The target is DNA polymerase subunit beta from Bacteroidales.

Target sequence: MRSLNEYIEIIRKCSDVLRSYFGVTSLRIFGSVARNEQKEDSDVDVCVDMKPNLFLHVELKKFLEEQFGCPVDVVRFHKNMNDFLRRQIEKDGILISL

Starting nanobody, numbered sequentially along the chain: EVQLVESGGGLVQPGRSLTLSCAASGFTVSTYMMGWYRQAPGKQRELVAAIVGERALAADSVKGRFTISRDNAKNSIYLQMNSLRPEDTALYYCAAIDLLSESDDKYWGQGTQVTVSS

Modelled complex:
Amino acid sequence: MRSLNEYIEIIRKCSDVLRSYFGVTSLRIFGSVARNEQKEDSDVDVCVDMKPNLFLHVELKKFLEEQFGCPVDVVRFHKNMNDFLRRQIEKDGILISL
Amino acid sequence: EVQLVESGGGLVQPGRSLTLSCAASGFTVSTYMMGWYRQAPGKQRELVAAIVGERALAADSVKGRFTISRDNAKNSIYLQMNSLRPEDTALYYCAAIDLLSESDDKYWGQGTQVTVSS
Repeated sequence: MRSLNEYIEIIRKCSDVLRSYFGVTSLRIFGSVARNEQKEDSDVDVCVDMKPNLFLHVELKKFLEEQFGCPVDVVRFHKNMNDFLRRQIEKDGILISL
Repeated sequence: EVQLVESGGGLVQPGRSLTLSCAASGFTVSTYMMGWYRQAPGKQRELVAAIVGERALAADSVKGRFTISRDNAKNSIYLQMNSLRPEDTALYYCAAIDLLSESDDKYWGQGTQVTVSS
């Protein structure tokens, strides 16, 4: 797997596509990668601010998996999301300015 | 050594079509994220369309009118622009990003002017 900084750099290189096609206004990496605890079989967890759209959500997951070369779990931030997950993202999430 | 050369710009009437071309040298277009950007006077440069792997994406502002494509045999990308409007008037740039390298370099062409006017 790549380091946190390597994933951040890929996101920054894709920022125009993330904003202009997917409508992502902010992105956080969280989970094991954000804690520098990733292992060979780890997923990359990302939380995004974007308008709800099931098609774009599926496309975004596939897009990031193609660029990262590993499985990616994409979660859209919303006020009714699971409280444990929200607190984890707020505690450990690394904000990437797009 | 990386070079991008745009062509195909010009003056066209509203409602007409135009195809832009970008020939690349120094790298293989299929291994990069390739894109078309545009910049109107007094505006920021904005992404119009991108192609990476098998995925071709158009910005919301031009969705349904503009289509990016790639020809690997000619090491080129294209932008098909249909139903052109005066607000599409801009300098159009080809861009390339190597997502796999540790460099954050983005390569740009010199641009080709598109002017949509009666």

All structures and binding effects described here are computed predictions, and none has been measured.

The first design makes the swap Arg55Ile in the binder's CDR2, where the arginine rests against target Phe63 and forms a salt bridge with target Glu66. Once the swap is introduced, the nanobody is predicted to become a weaker binder. No reliable pose emerges, so the isoleucine's contacts are unknown. It cannot form a salt bridge and has a shorter reach, either of which may explain the loss. The starting sequence remains the parent, the design on which the next swap is made.

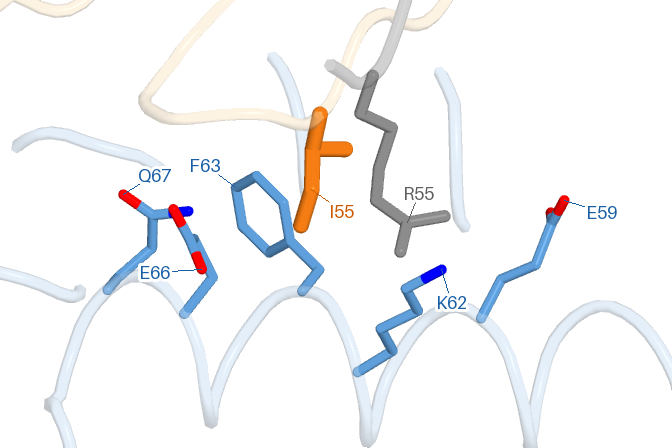
Arg55Ile is shown with the old side chain in gray, the new one in orange, and target Glu59, Lys62, Phe63, Glu66 and Gln67 in blue. Throughout, dashed lines are the polar contacts of just the one model drawn; the text counts only contacts that most of the models share.

Asp104Glu lengthens an acidic CDR3 residue that sits near the like charge of target Glu9. Given this swap, the design is expected to roughly equal the parent in binding. The glutamate now touches Glu9, but the two negative charges remain close, and binder Leu99 loses its contact with target Cys14. The small gain and loss may offset each other, and the swap is not kept.

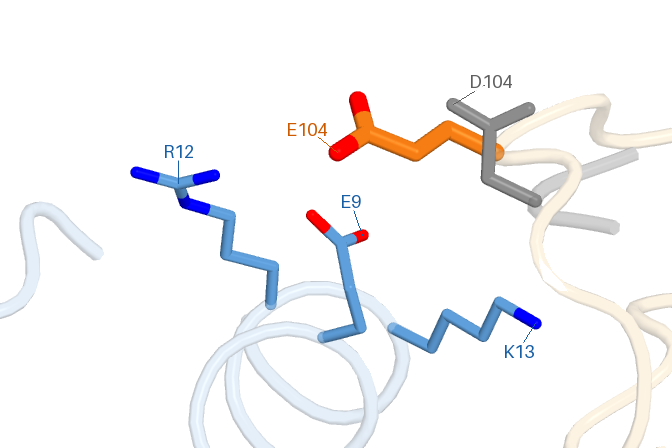
Asp104Glu is shown with target Glu9, Arg12 and Lys13.

Ser101Met replaces a CDR3 serine whose backbone hydrogen-bonds to target Lys13. When it is applied, predicted binding weakens sharply, and the binder cannot be placed with confidence. Although a backbone bond needs no particular side chain, it does need the right loop shape, which the longer methionine may disturb.

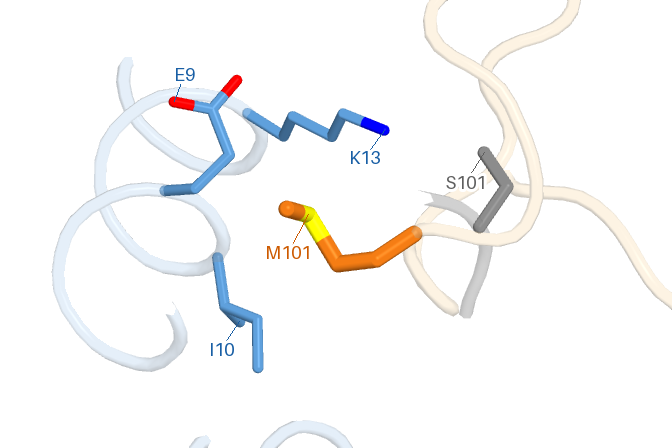
Ser101Met is shown with target Glu9, Ile10 and Lys13.

Asp104His exchanges the binder's negative charge near target Glu9 for a largely neutral ring. The modelled complex binds far less tightly than the parent's and has no dependable pose. Removing a like charge looks helpful on paper, but any relief seems to be outweighed. Perhaps the aspartate supports the CDR3 conformation, or the ring fits poorly.

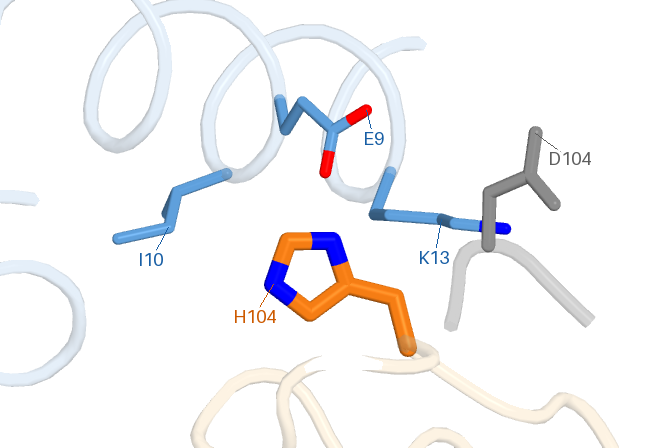
Asp104His is shown with target Glu9, Ile10 and Lys13.

Leu99Phe alters a CDR3 leucine that nestles against target Lys13, Cys14 and Gln67. For this design, we'd expect binding to be much weaker than the parent's. Its placement is too uncertain to assign contacts. Phenylalanine is still hydrophobic, so size and shape are the likelier problem: a rigid ring may not fit where the branched leucine does.

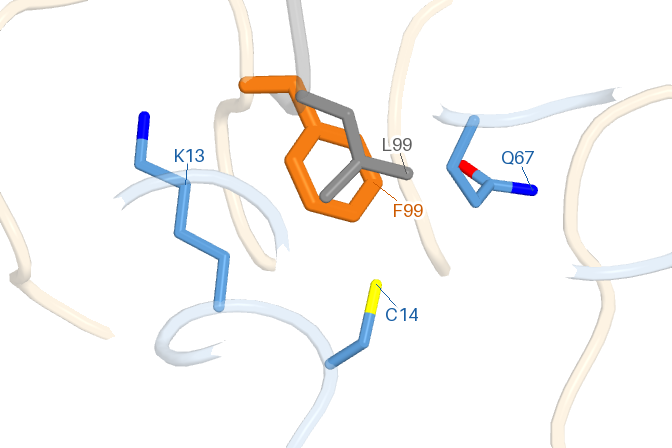
Leu99Phe is shown with target Lys13, Cys14 and Gln67.

Ser103His changes another CDR3 serine with a backbone hydrogen bond to target Lys13. With histidine in place, the nanobody becomes a weaker binder in the prediction. The new residue only grazes Lys13, and the hydrogen bond is gone. Binder Val52 also loses target Phe63, and binder Leu99 loses target Cys14, which suggests that the larger residue shifts how the binder sits beyond this one position.

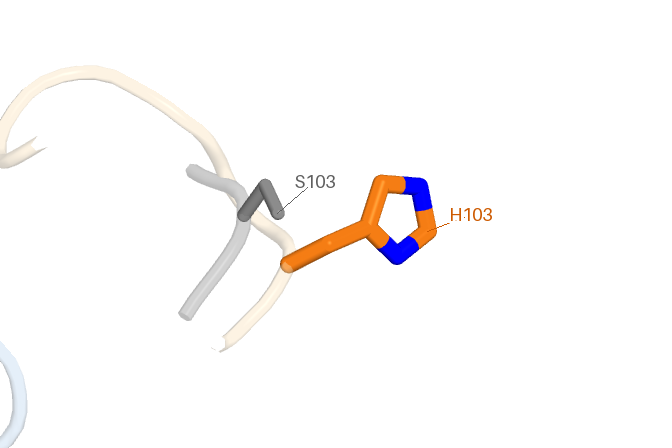
Ser103His is shown in close-up, with no target residue near enough to draw.

Ala58Leu enlarges a CDR2 alanine that lies just within reach of target Tyr21. The design is expected to bind about as well as the parent. Leucine makes the same glancing contact, so its extra hydrophobic bulk apparently finds nothing more to cover. The parent is unchanged.

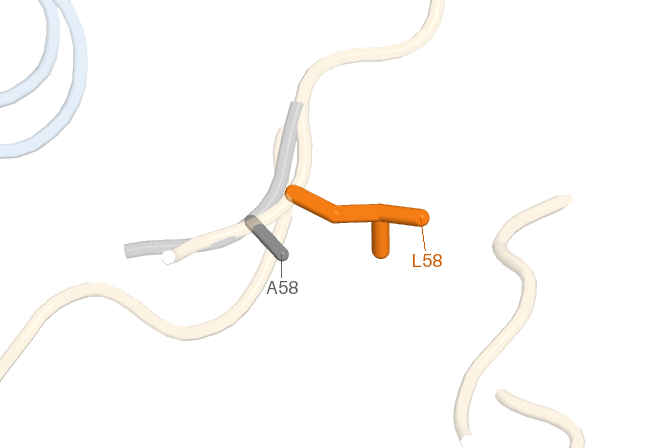
Ala58Leu is shown in close-up, with no target residue near enough to draw.

Leu99Tyr puts a phenol ring in place of the CDR3 leucine that contacts target Lys13, Cys14 and Gln67. With this swap applied, the hold on the target is predicted to weaken greatly, and no trustworthy pose results. Tyrosine and phenylalanine fare alike here, which points to their shared ring, more than the hydroxyl, as the difficulty.

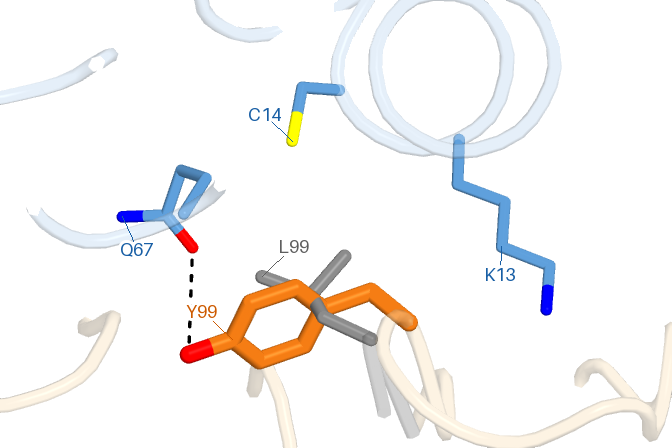
Leu99Tyr is shown with target Lys13, Cys14 and Gln67.

Ile97Trp replaces a CDR3 isoleucine that leans on target Lys13. The computed complex is far weaker than the parent's, and its geometry is unresolved. Several CDR3 residues gather around this lysine, so a large indole could plausibly crowd it and upset the neighbouring backbone hydrogen bonds.

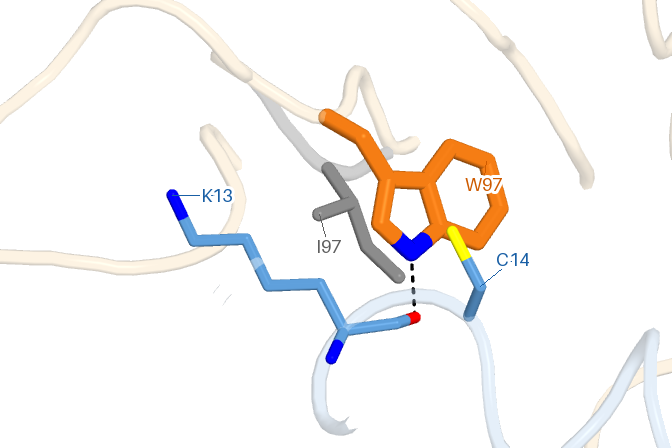
Ile97Trp is shown with target Lys13 and Cys14.

Arg55Asp reverses the charge of the CDR2 residue that touches target Phe63 and pairs with target Glu66. Here we'd expect much weaker binding than the parent's. There is no reliable pose to inspect, but aspartate would bring a negative charge toward target Glu59 and Glu66. The predicted loss is greater than with neutral isoleucine, consistent with repulsion being added to the loss of a salt bridge.

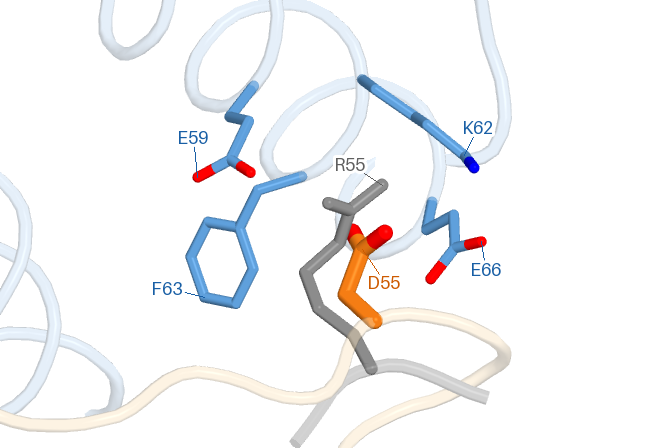
Arg55Asp is shown with target Glu59, Lys62, Phe63 and Glu66.

Ser101Tyr places an aromatic side chain where the CDR3 backbone bonds to target Lys13. Once it is introduced, the nanobody is predicted to become a far weaker binder, with no well-defined position on the target. Flexible methionine and rigid tyrosine give the same result, suggesting that the loop needs either a small residue here or serine's own hydroxyl.

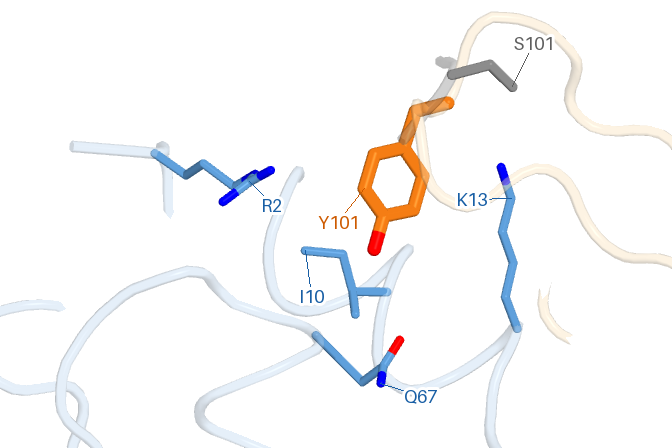
Ser101Tyr is shown with target Arg2, Ile10, Lys13 and Gln67.

Leu57Tyr changes a CDR2 leucine that lies against target Tyr21. Given this swap, the design is expected to surpass the parent in binding. The tyrosine keeps that contact and also reaches target Val17, Phe22 and Phe63, while binder Arg55 gives up its own contact with Phe63. Fuller coverage of this hydrophobic, largely aromatic patch probably accounts for the gain. This design becomes the parent.

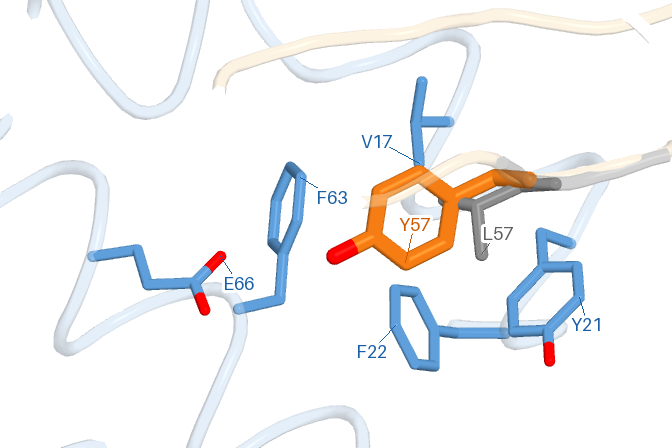
Leu57Tyr is shown with target Val17, Tyr21, Phe22, Phe63 and Glu66.

Gly53Asn adds a side chain at a CDR2 position that has no consistent contact with the target. The resulting complex is predicted to bind more tightly than the parent's. The asparagine hydrogen-bonds to target Gln67, and binder Met33 in CDR1 picks up a contact with target Val17. An amide can both donate and accept hydrogen bonds, making it a natural partner for glutamine, and the new bond is a plausible source of the gain. Asn53 is carried forward with Tyr57.

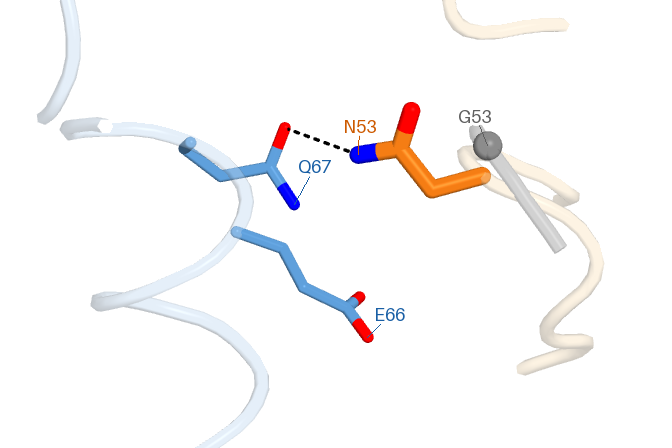
Gly53Asn is shown with target Glu66 and Gln67.

Asp104Trp trades the CDR3 aspartate near target Glu9 for a large, uncharged indole. We'd expect this design to bind more weakly than the parent. The tryptophan lies against target Glu9 and Arg12, but binder Met33 loses target Val17, and binder Arg55 no longer packs against target Glu66. The local gain may come at the cost of the fit elsewhere. As with histidine, the effects of adding a ring and removing the acid cannot be separated.

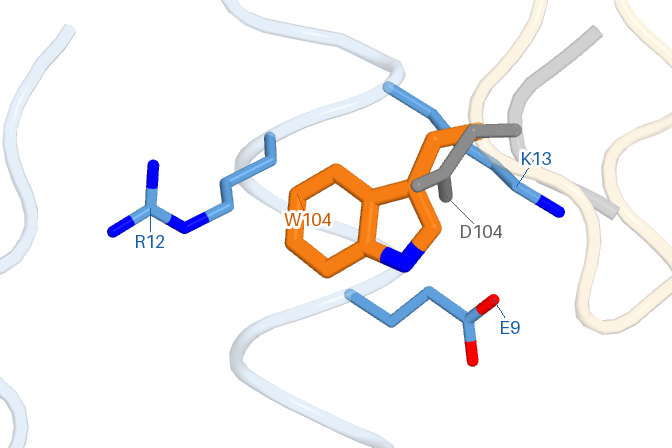
Asp104Trp is shown with target Glu9, Arg12 and Lys13.

Ser103Gly removes the side chain from a CDR3 residue whose backbone bonds to target Lys13. When it is applied, predicted binding stays essentially unchanged. Glycine keeps that bond and adds a backbone hydrogen bond to target Glu9. However, binder Glu102 comes near the like charge of target Glu6, and binder Met33 loses target Val17, so the effects may cancel. Set beside the histidine result, this suggests that small size matters more here than the hydroxyl. The parent keeps its serine.

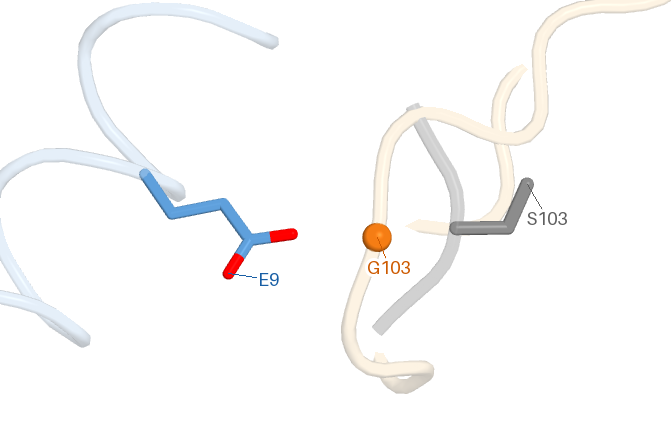
Ser103Gly is shown with target Glu9.

Ala58Pro replaces the CDR2 alanine that only brushes target Tyr21. The modelled complex binds more tightly than the parent's. Proline settles against Tyr21, although binder Met33 loses target Val17. Binder Arg55 stops packing against target Glu66 and is also no longer close to the like charge of target Lys62. Since leucine brings no benefit at this position, the gain probably reflects proline's compact ring or its restraint of the backbone more than hydrophobicity alone. Pro58 joins Asn53 and Tyr57 in the parent.

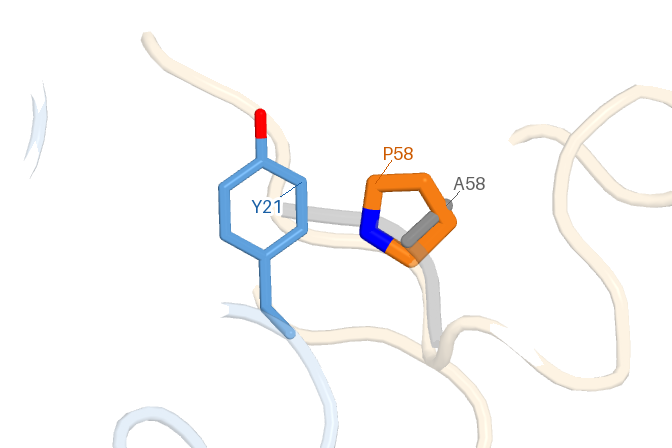
Ala58Pro is shown with target Tyr21.

Tyr57Met substitutes a flexible thioether chain for the CDR2 ring that covers target Val17, Tyr21, Phe22 and Phe63. For this design, we'd expect binding on par with the parent's. Methionine reaches the same residues, and binder Arg55 regains contact with target Phe63. The patch therefore seems to ask for nonpolar surface with enough reach, without requiring an aromatic ring. Tyrosine stays in the parent.

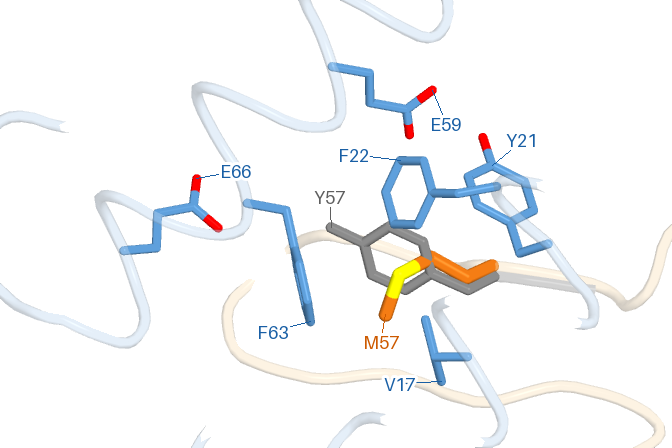
Tyr57Met is shown with target Val17, Tyr21, Phe22, Glu59, Phe63 and Glu66.

Tyr57Gln puts an amide where the binder's tyrosine meets target Val17, Tyr21, Phe22 and Phe63. Once it is introduced, the nanobody is predicted to become a much weaker binder, and no convincing pose is found. Glutamine is about as long as methionine, so polarity is the likely cause. Burying an amide on this patch would strip away its water and offer few hydrogen bonds in return.

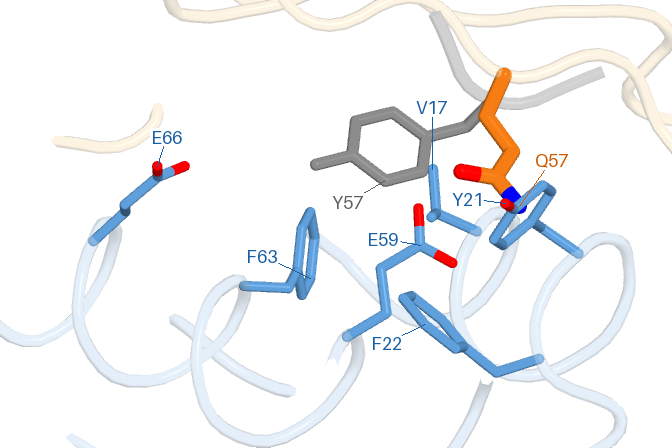
Tyr57Gln is laid onto the parent's pose and shown with target Val17, Tyr21, Phe22, Glu59, Phe63 and Glu66.

The best design overall carries Gly53Asn, Leu57Tyr and Ala58Pro, all in CDR2. It is predicted to bind far better than the starting nanobody, and its interface is modelled with confidence.

Final sequence: EVQLVESGGGLVQPGRSLTLSCAASGFTVSTYMMGWYRQAPGKQRELVAAIVNERAYPADSVKGRFTISRDNAKNSIYLQMNSLRPEDTALYYCAAIDLLSESDDKYWGQGTQVTVSS

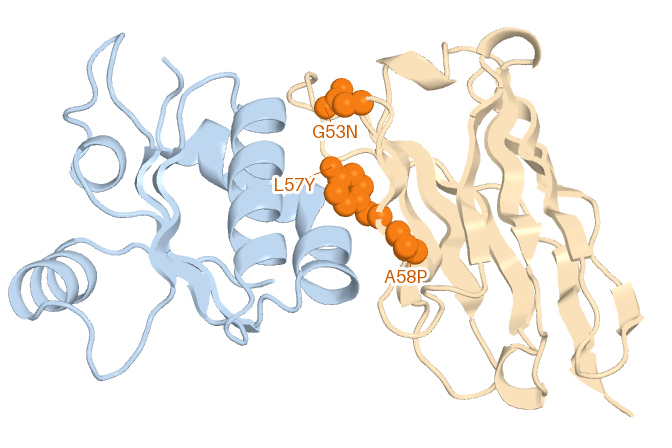
The whole final complex is shown with the target in pale blue, the binder in pale orange, and the side chains that differ from the start as orange spheres.

The predictions favor a binder that covers the hydrophobic patch formed by target Val17, Tyr21, Phe22 and Phe63 on the target's helices. At binder position 57, tyrosine or methionine spans the patch, leucine covers less of it, and polar glutamine is best avoided. Proline at 58 adds contact with target Tyr21. Nearby, arginine is preferred at binder position 55 over isoleucine and especially aspartate, and its salt-bridge partner is target Glu66 at the start and target Glu59 in the final model. Asparagine is favored over glycine at 53, although its hydrogen bond to target Gln67 does not appear in the final interface, which leaves that explanation tentative.

The other focus is target Lys13. Binder Ile97 and Leu99 pack against it, while the backbones of binder Asp98, Ser101 and Ser103 hydrogen-bond to it. Here the predictions favor keeping branched aliphatic side chains at 97 and 99, serine at 101, serine or glycine at 103, and an acid at 104 despite the nearby target Glu9. Every aromatic ring tried in this loop lowers predicted binding, as does methionine at 101.

The remaining contacts are untested by any swap and are reasonable to preserve. Binder Met33 touches target Cys14, binder Tyr37 and Lys106 engage target Asp16 through a hydrogen bond and a salt bridge, binder Leu47 lies across target Asp16, Val17 and Ser20, and binder Asp60 shares a backbone hydrogen bond with target Ser20. On this base, the predictions favor fuller hydrophobic coverage from CDR2, a positive charge facing target Glu59 and Glu66, and no added bulk around target Lys13.